# Shaping a nanobody against a Roseivirga VOC family protein

The target is a VOC family protein from Roseivirga.

Target sequence: MKRAFAHLSFNGNCRAAMHFYKNCFGGELNMQTLEDMPQRHAFPPKLSQLVVHATLRSEQLILMASDLLDEPLTTGNHMSILLECQKEGEMEAIFDKLKMGGQVTRPIQKTHWGAMIGGLTDQFGNQWMLHHPLRTLTL

Starting nanobody: QVQLVESGGGLVRTGGSLRLSCAASGSIFPTAIWKWYRQAPGLQREWIATILSKKYPGYASSVEGRFTGSRENEETVYLYLNNLEPEDTAVYYCEVYDPFRGESYWGQGTQVTVSS

The two are predicted to dock like this:
């Protein structure tokens, strides 16, 4: 085992979700849809935008996703993705974009030790926490 | 390294049925895509089925309605061949495509022979 990655499952809206995340986080989005496959004509035309594989990639962030979940999609609050931001302005900008169409579960607030923390559920049902330490850790 | 082993081929009469299986040994990416091909003597390899997931199988028009593919688990897929005709005589191959790496793995094939 070399790395762990987040793989997000969707129920037909992966293309929209990954473009949304690109607008929130930046990076390079690479996406293979059924339309891009040689065998596309063996499937109903309404599935042409089904995402077989997508990756949003930057130096610090890799998100993988697809529409190929075998089970009915369910969402919950038992897990979230934590984003650690280097700058307060970056955290606020990402939070403001990511909350669109979703629900803020923890407004951005300072902790007693000087960090900033916020939490939300996005419009696709995925859970996010954003964190910015106010001092640079000297480790 | 991934290795694929097809099995279940054999000799069957026209109108008969067979179940082919393809089993992976080694580590494959869990969201890998399974495909079936066949190659008759003297012909190019023909794509016949793609299993994007249990929910999204797709078939070539030459076999649609007669052949059914299914994914049993992360390591094994089946291809059910029904209403076989002599034109279905071929070596049948499976492919596993890893979309994360952009790589494919192939088996050695299993012979299907349909007699009149």
């Amino acid at each position: 085992m070399k790395r762990a990655f987040a793989h997000l499952s969707f129920n037909g809206n992966c293309r929209a979700a990954m473009h949304f995340y690109k607008n929130c986080f930046g990076g390079e989005l690479n996406m293979q849809t059924l339309e891009d496959m040689p065998q596309r004509h063996a499937f109903p035309p309404k599935l042409s935008q089904l995402v077989v594989h997508a990756t949003l990639r930057s130096e610090q962030l890799i998100l993988m996703a697809s529409d190929l979940l075998d089970e009915p999609l369910t969402t919950g609050n038992h897990m979230s993705i934590l984003l650690e931001c280097q700058k307060e302005g970056e955290m606020e900008a990402i939070f403001d974009k990511l909350k669109m169409g979703g629900q803020v579960t923890r407004p951005i607030q300072k902790t007693h030790w000087g960090a900033m923390i916020g939490g939300l559920t996005d419009q696709f049902g995925n859970q996010w926490m954003l964190h910015h330490p106010l001092r640079t850790l000297t480790l | 390294q991934v290795q694929l082993v097809e099995s279940g081929g054999g000799l069957v009469r026209t109108g008969g049925s067979l179940r082919l299986s393809c089993a992976a040994s080694g580590s494959i990416f869990p969201t890998a895509i399974w495909k079936w091909y066949r190659q008759a003597p003297g012909l190019q390899r023909e794509w016949i089925a793609t299993i994007l997931s249990k929910k999204y199988p797709g078939y070539a028009s030459s076999v649609e309605g007669r052949f059914t593919g299914s994914r049993e688990n992360e390591e094994t897929v089946y291809l059910y061949l029904n209403n076989l005709e002599p034109e279905d005589t071929a070596v049948y191959y499976c492919e596993v495509y890893d979309p994360f790496r952009g790589e494919s793995y192939w088996g050695q094939g299993t012979q299907v022979t349909v007699s009149s």

All structures and binding effects here come from computation rather than measurement.

## CDR2 and its neighboring loops

Problem 1. What does K55R+G58R do in the nanobody's CDR2?

Solution. It is predicted to destabilize the complex greatly. K55 only grazes target L69 and D70, and G58 target A42 and F43. No reliable pose emerges, so the cause is unclear.

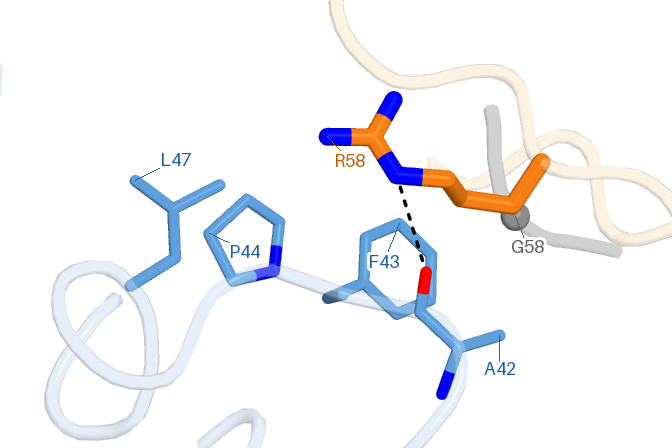
G58R near target A42 and F43, with the old side chain gray, the new orange and target residues blue. The close-ups each come from a single predicted structure, whose polar contacts are dashed; a bond that most other predictions lack is treated as absent in the text.

Problem 2. How do the aromatic rings of I33F+T50W fare?

Solution. The variant is far inferior by the score. Originally I33 rests on target V52 and T50 on target F43. The rings may crowd this patch, but the variant cannot be placed confidently.

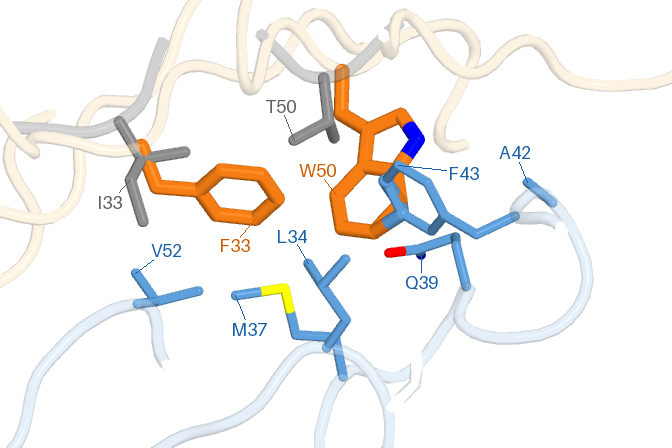
I33F+T50W near target M37, F43 and V52.

Problem 3. What follows from T31L+L52G?

Solution. A much weaker binder is expected, with no dependable pose. T31 merely brushes target H7, whereas L52 lies against target M37 and F43, hydrophobic packing that glycine probably cannot replace.

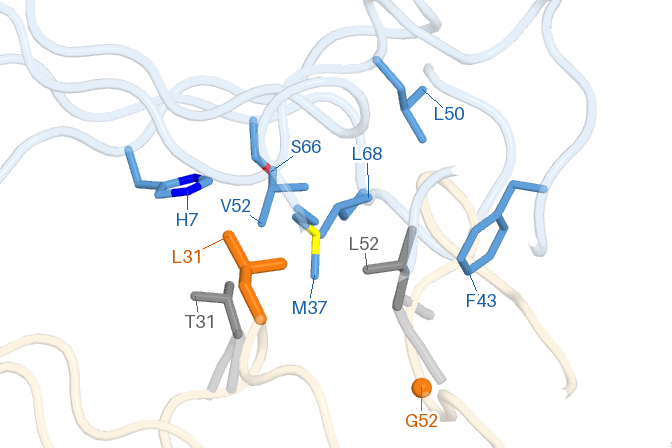
T31L+L52G, laid onto the earlier pose, near target H7, M37 and F43.

Problem 4. Does Y97H+P99N in CDR3 matter?

Solution. It is about level by the score and is not kept. H97 loses tyrosine's hydrogen bond to target Q32, while N99 preserves proline's contact with target H53. Gains elsewhere, including a K55 backbone hydrogen bond to target D70, may offset the losses.

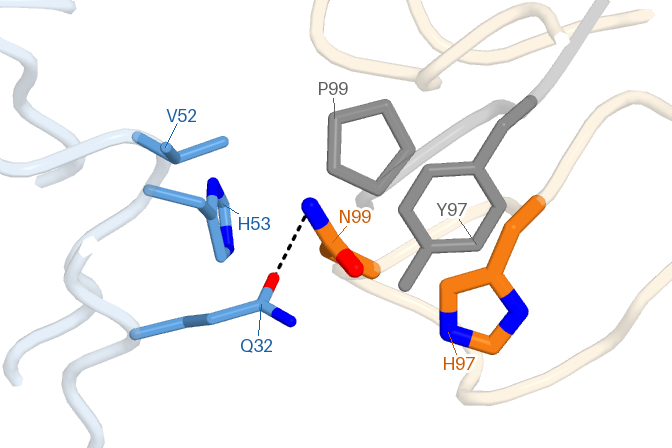
Y97H+P99N near target Q32 and H53.

Problem 5. What happens with Y56S+F100G?

Solution. The pair is predicted to destabilize the complex severely, leaving the pose uncertain. It removes the Y56 ring from target L47, L50 and L68, and the F100 ring from target H53 and M64. Either loss could be responsible.

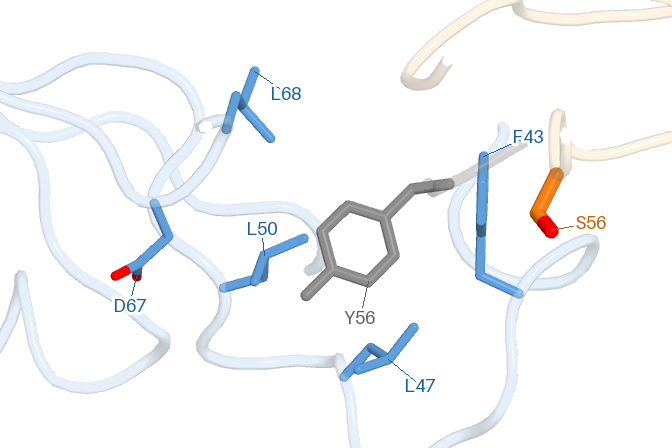
Y56S, laid onto the earlier pose, near target L47, L50 and L68.

Problem 6. How does T50S+L52V compare?

Solution. It is far inferior by the score, without a trustworthy pose. Both original residues touch target F43, and L52 also reaches target M37. Trimming a carbon from each may leave this greasy patch underfilled.

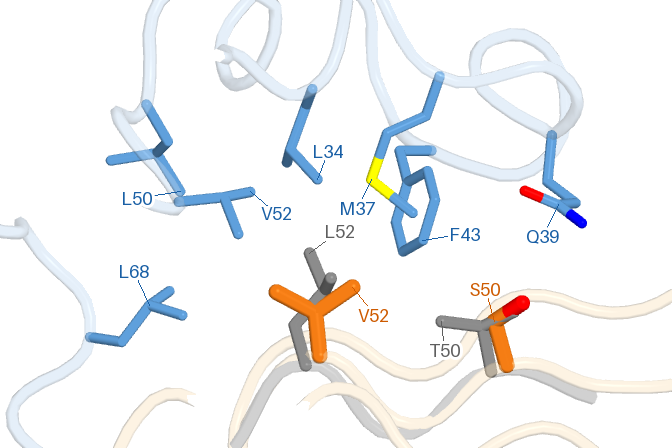
T50S+L52V near target M37 and F43.

Problem 7. What does T50L+P57I bring?

Solution. A stronger binder is expected, and it becomes the best design so far. Where threonine meets only target F43, the nanobody's L50 covers target M37, Q39 and F43. Position 57 still just skims target F43. Leucine's longer nonpolar reach is the likelier cause, though neither mutation is tested alone.

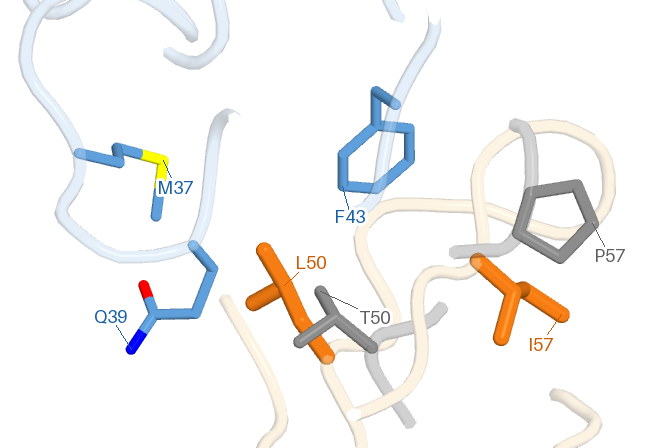
T50L+P57I near target M37, Q39 and F43.

Problem 8. With T50L+P57I in place, what does K35N+Y56V do?

Solution. It is predicted to destabilize the complex greatly. N35 hydrogen-bonds to target Q39, which lysine hardly reaches, but V56 trades target L47, L50 and L68 for target F43. The new bond apparently cannot repay uncovering those leucines and losing hydrogen bonds to target D70.

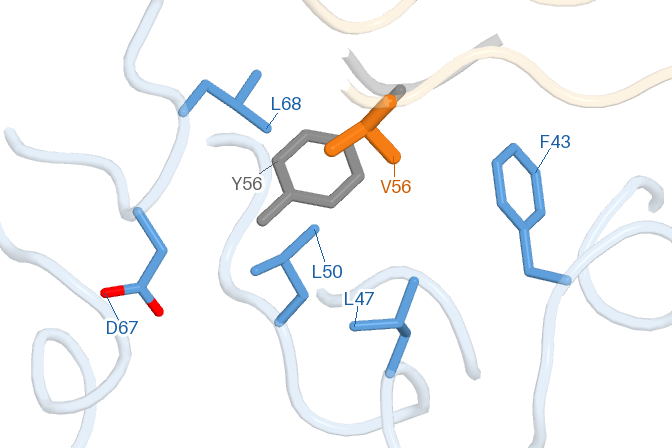
Y56V near target F43, L47, L50 and L68.

## CDR1 and the surrounding contacts

Problem 9. How does P30F+I33Y fare?

Solution. It is superior by the score and is carried forward. F30 settles against target H7, where proline has no lasting contact. Y33 keeps isoleucine's contact with target V52, adds target M37 and hydrogen-bonds to target Q32. Both rings plausibly help by covering more surface.

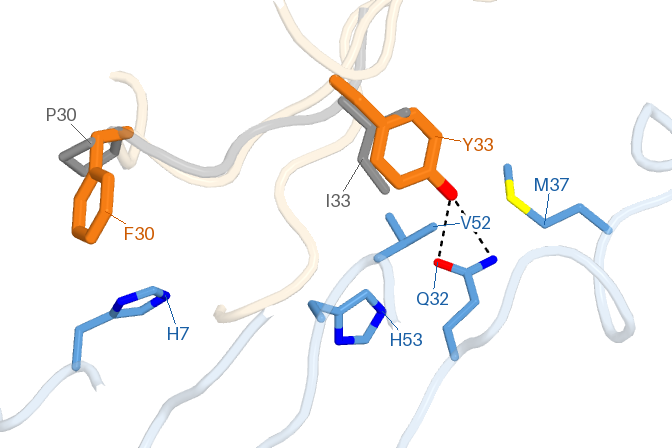
P30F+I33Y near target H7, Q32, M37 and V52.

Problem 10. What is the effect of F29M+I57L?

Solution. Predicted stability hardly moves, and the pair is dropped. M29 gives up phenylalanine's packing on target M64, and position 57 stays marginal to target F43. A new contact between Y97 and target H53 may compensate.

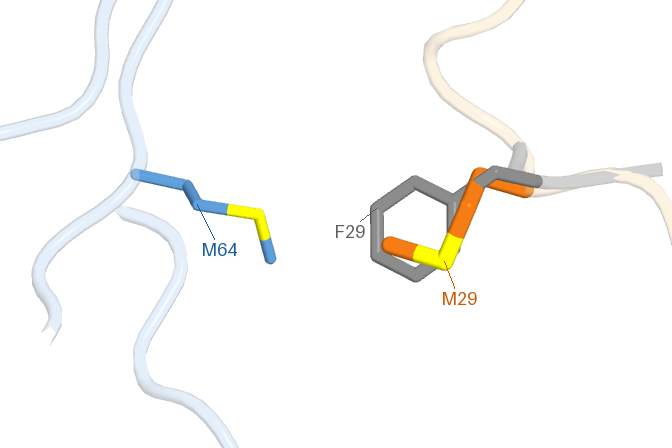
F29M near target M64.

Problem 11. What about Y33F+K35Y?

Solution. A similarly strong binder is expected, so the best design so far stands. F33 loses the hydrogen bond to target Q32 but holds target M37 and V52, suggesting that the hydroxyl is dispensable. Y35, like lysine, only brushes the target.

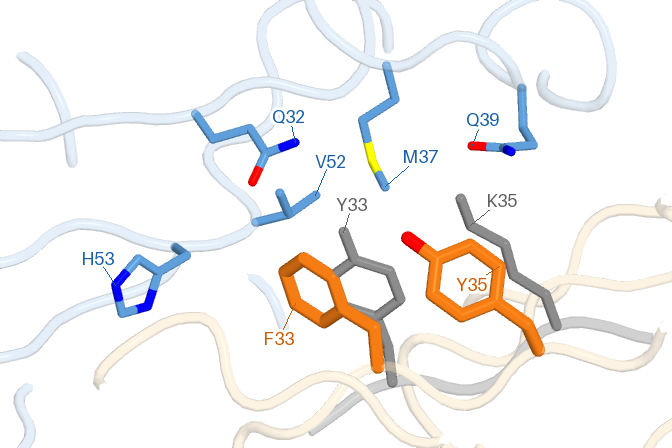
Y33F+K35Y near target Q32, M37, Q39 and V52.

Problem 12. Where does S53N+Y56R lead?

Solution. It roughly ties by the score and is not adopted. Of the target leucines under tyrosine, R56 retains only L47. N53 exchanges serine's hydrogen bond to target D70 for one to the backbone of target L68 and packs against both, perhaps making up the difference.

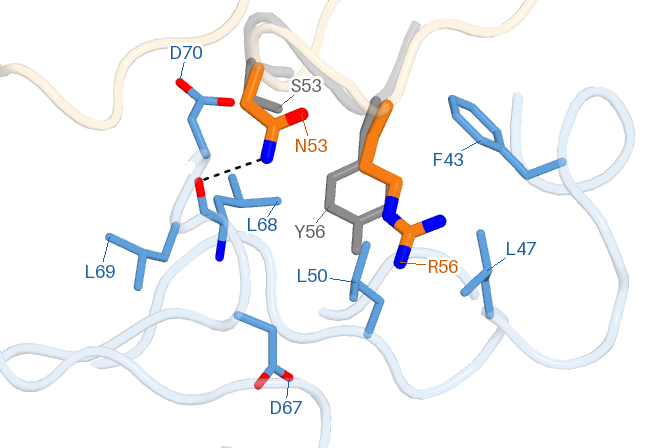
S53N+Y56R near target L47, L68 and D70.

Problem 13. What results from F29W+T31N+Y97T+F100R?

Solution. The set is predicted to stabilize the complex and is kept. The broader W29 ring adds target H7 to its contact with target M64. N31 leaves target H7 to hydrogen-bond with target S66 and lean on target L68. T97 sheds faint contacts, and R100 moves from target F5 and M64 to target H53. Wider CDR1 coverage may explain the gain, but no single mutation can be credited.

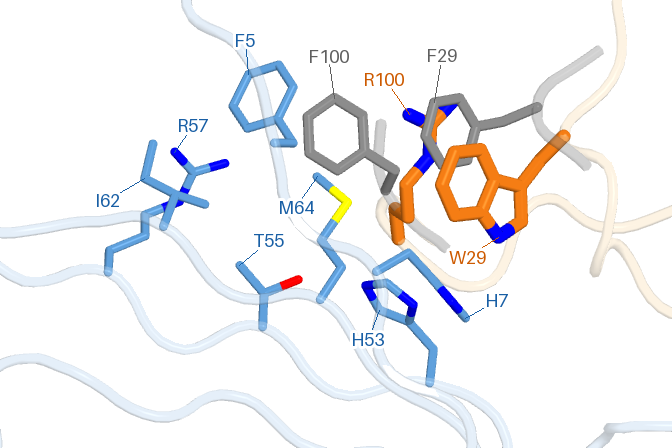
F29W+F100R near target F5, H7, H53 and M64.

## The CDR2 rim

Problem 14. On that new background, how does G58E+Y59I perform?

Solution. It is far inferior by the score. Unlike glycine, E58 presses on target F43 and P44, while I59 loses a faint touch on target A42. Elsewhere W29 leaves target H7, L50 leaves target Q39, and L52 leaves target M37, suggesting a displaced nanobody.

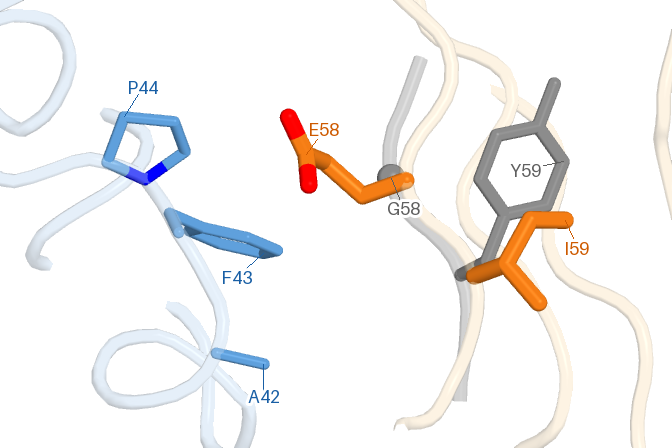
G58E+Y59I near target A42, F43 and P44.

Problem 15. And S53Y+G58P?

Solution. A much weaker binder is expected. Both positions go from glancing to close contact: Y53 hydrogen-bonds to target S66 and meets target L69, and P58 sits on target A42 and F43. Yet W29, L50 and L52 in the nanobody suffer the same losses as in the previous round. Bulk at the rim may pry the center loose.

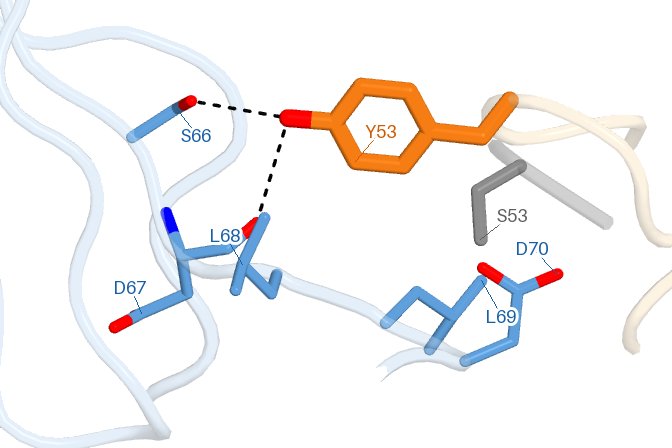
S53Y near target S66 and L69.

## Aromatic side chains across the loops

Problem 16. What does F30V+Y56F change?

Solution. It is predicted to destabilize the complex. V30 no longer reaches target H7. F56 keeps target L47 and gains target L69, but releases target L50 and L68. N31 also loses its bond to target S66, so several losses may contribute.

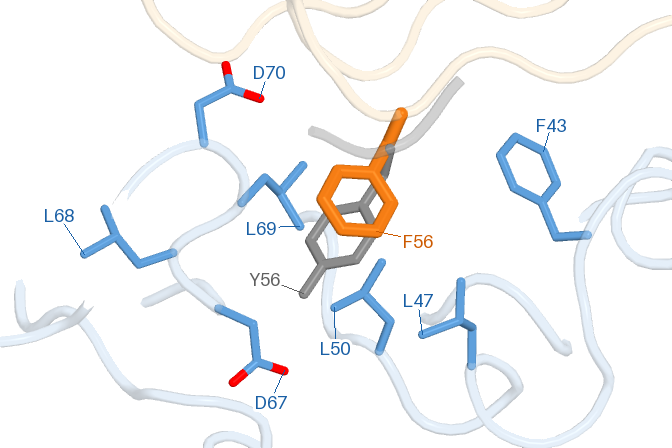
Y56F near target L47, L50, L68 and L69.

Problem 17. How does W29F+Y33L+K35Y+K55R compare?

Solution. It is inferior by the score. L33 preserves packing on target M37 and V52, while Y35 closes on target Q39 and R55 on target D70. F29, however, abandons target H7 and M64, which may outweigh those gains.

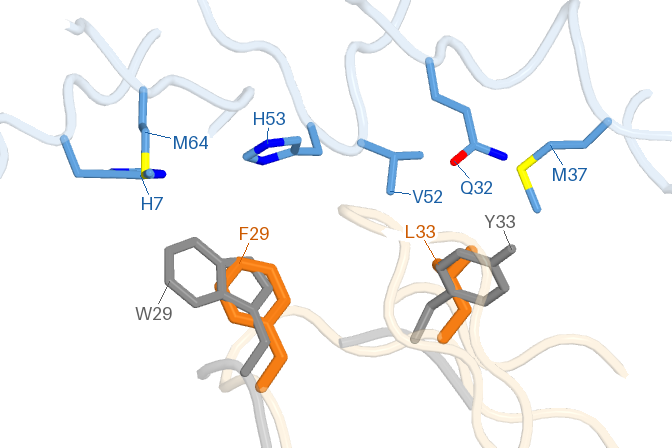
W29F+Y33L near target H7, M37, V52 and M64.

Problem 18. What comes of W29F+Y33I+Y56I+R100F?

Solution. A weaker binder is expected. F29 loses target H7 and M64, and I33 loses target M37. I56 swaps target L47 and L68 for target F43, while F100 moves from target H53 to target R57 and M64. The smaller side chains probably cover too little surface.

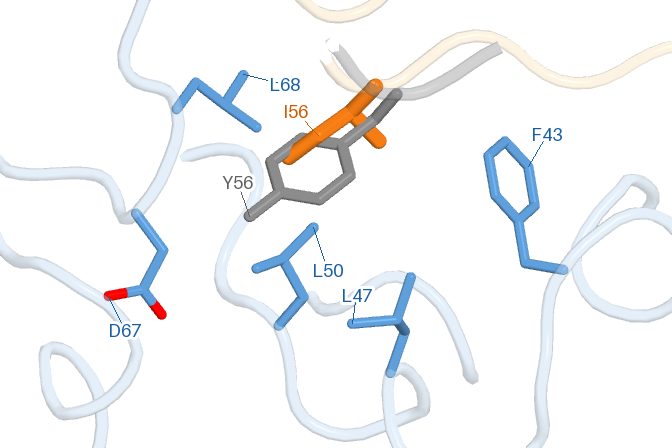
Y56I near target F43, L47, L50 and L68.

## The whole interface

The best design overall comes from round 13 and is far superior to the start by the score. It carries F29W+P30F+T31N+I33Y+T50L+P57I+Y97T+F100R.

Final nanobody: QVQLVESGGGLVRTGGSLRLSCAASGSIWFNAYWKWYRQAPGLQREWIALILSKKYIGYASSVEGRFTGSRENEETVYLYLNNLEPEDTAVYYCEVTDPRRGESYWGQGTQVTVSS

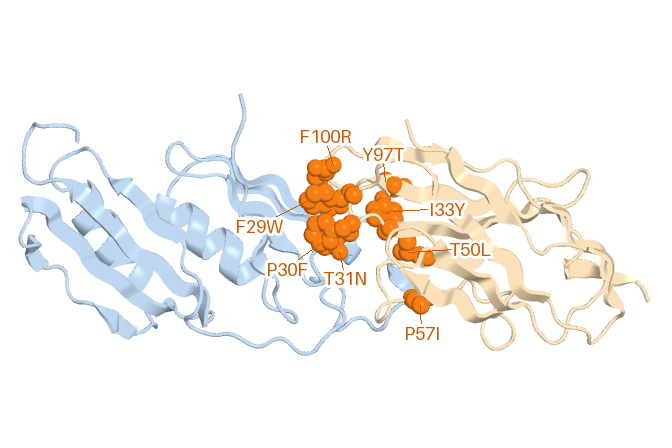
The final complex, with the target pale blue, the nanobody pale orange and side chains that differ from the start as orange spheres.

The predictions favor broad hydrophobic coverage with a few polar anchors. In CDR1, that means large rings at 29 and 30 over target H7, asparagine at 31 bonding to target S66, and an aromatic at 33 over target M37 and V52. In CDR2, they favor leucines at 50 and 52 against target M37 and F43, and tyrosine at 56 across target L47, L50 and L68. Framework W47 on target Q39 and A42, the K54 backbone bond to target D70, and P99 and R100 on target H53 complete the interface.

The predictions disfavor shrinking the nanobody's positions 29, 30 or 52, placing serine or tryptophan at 50, using small or aliphatic residues at 56, and replacing glycine at 58. Because the mutations come in groups, each of these preferences remains an inference.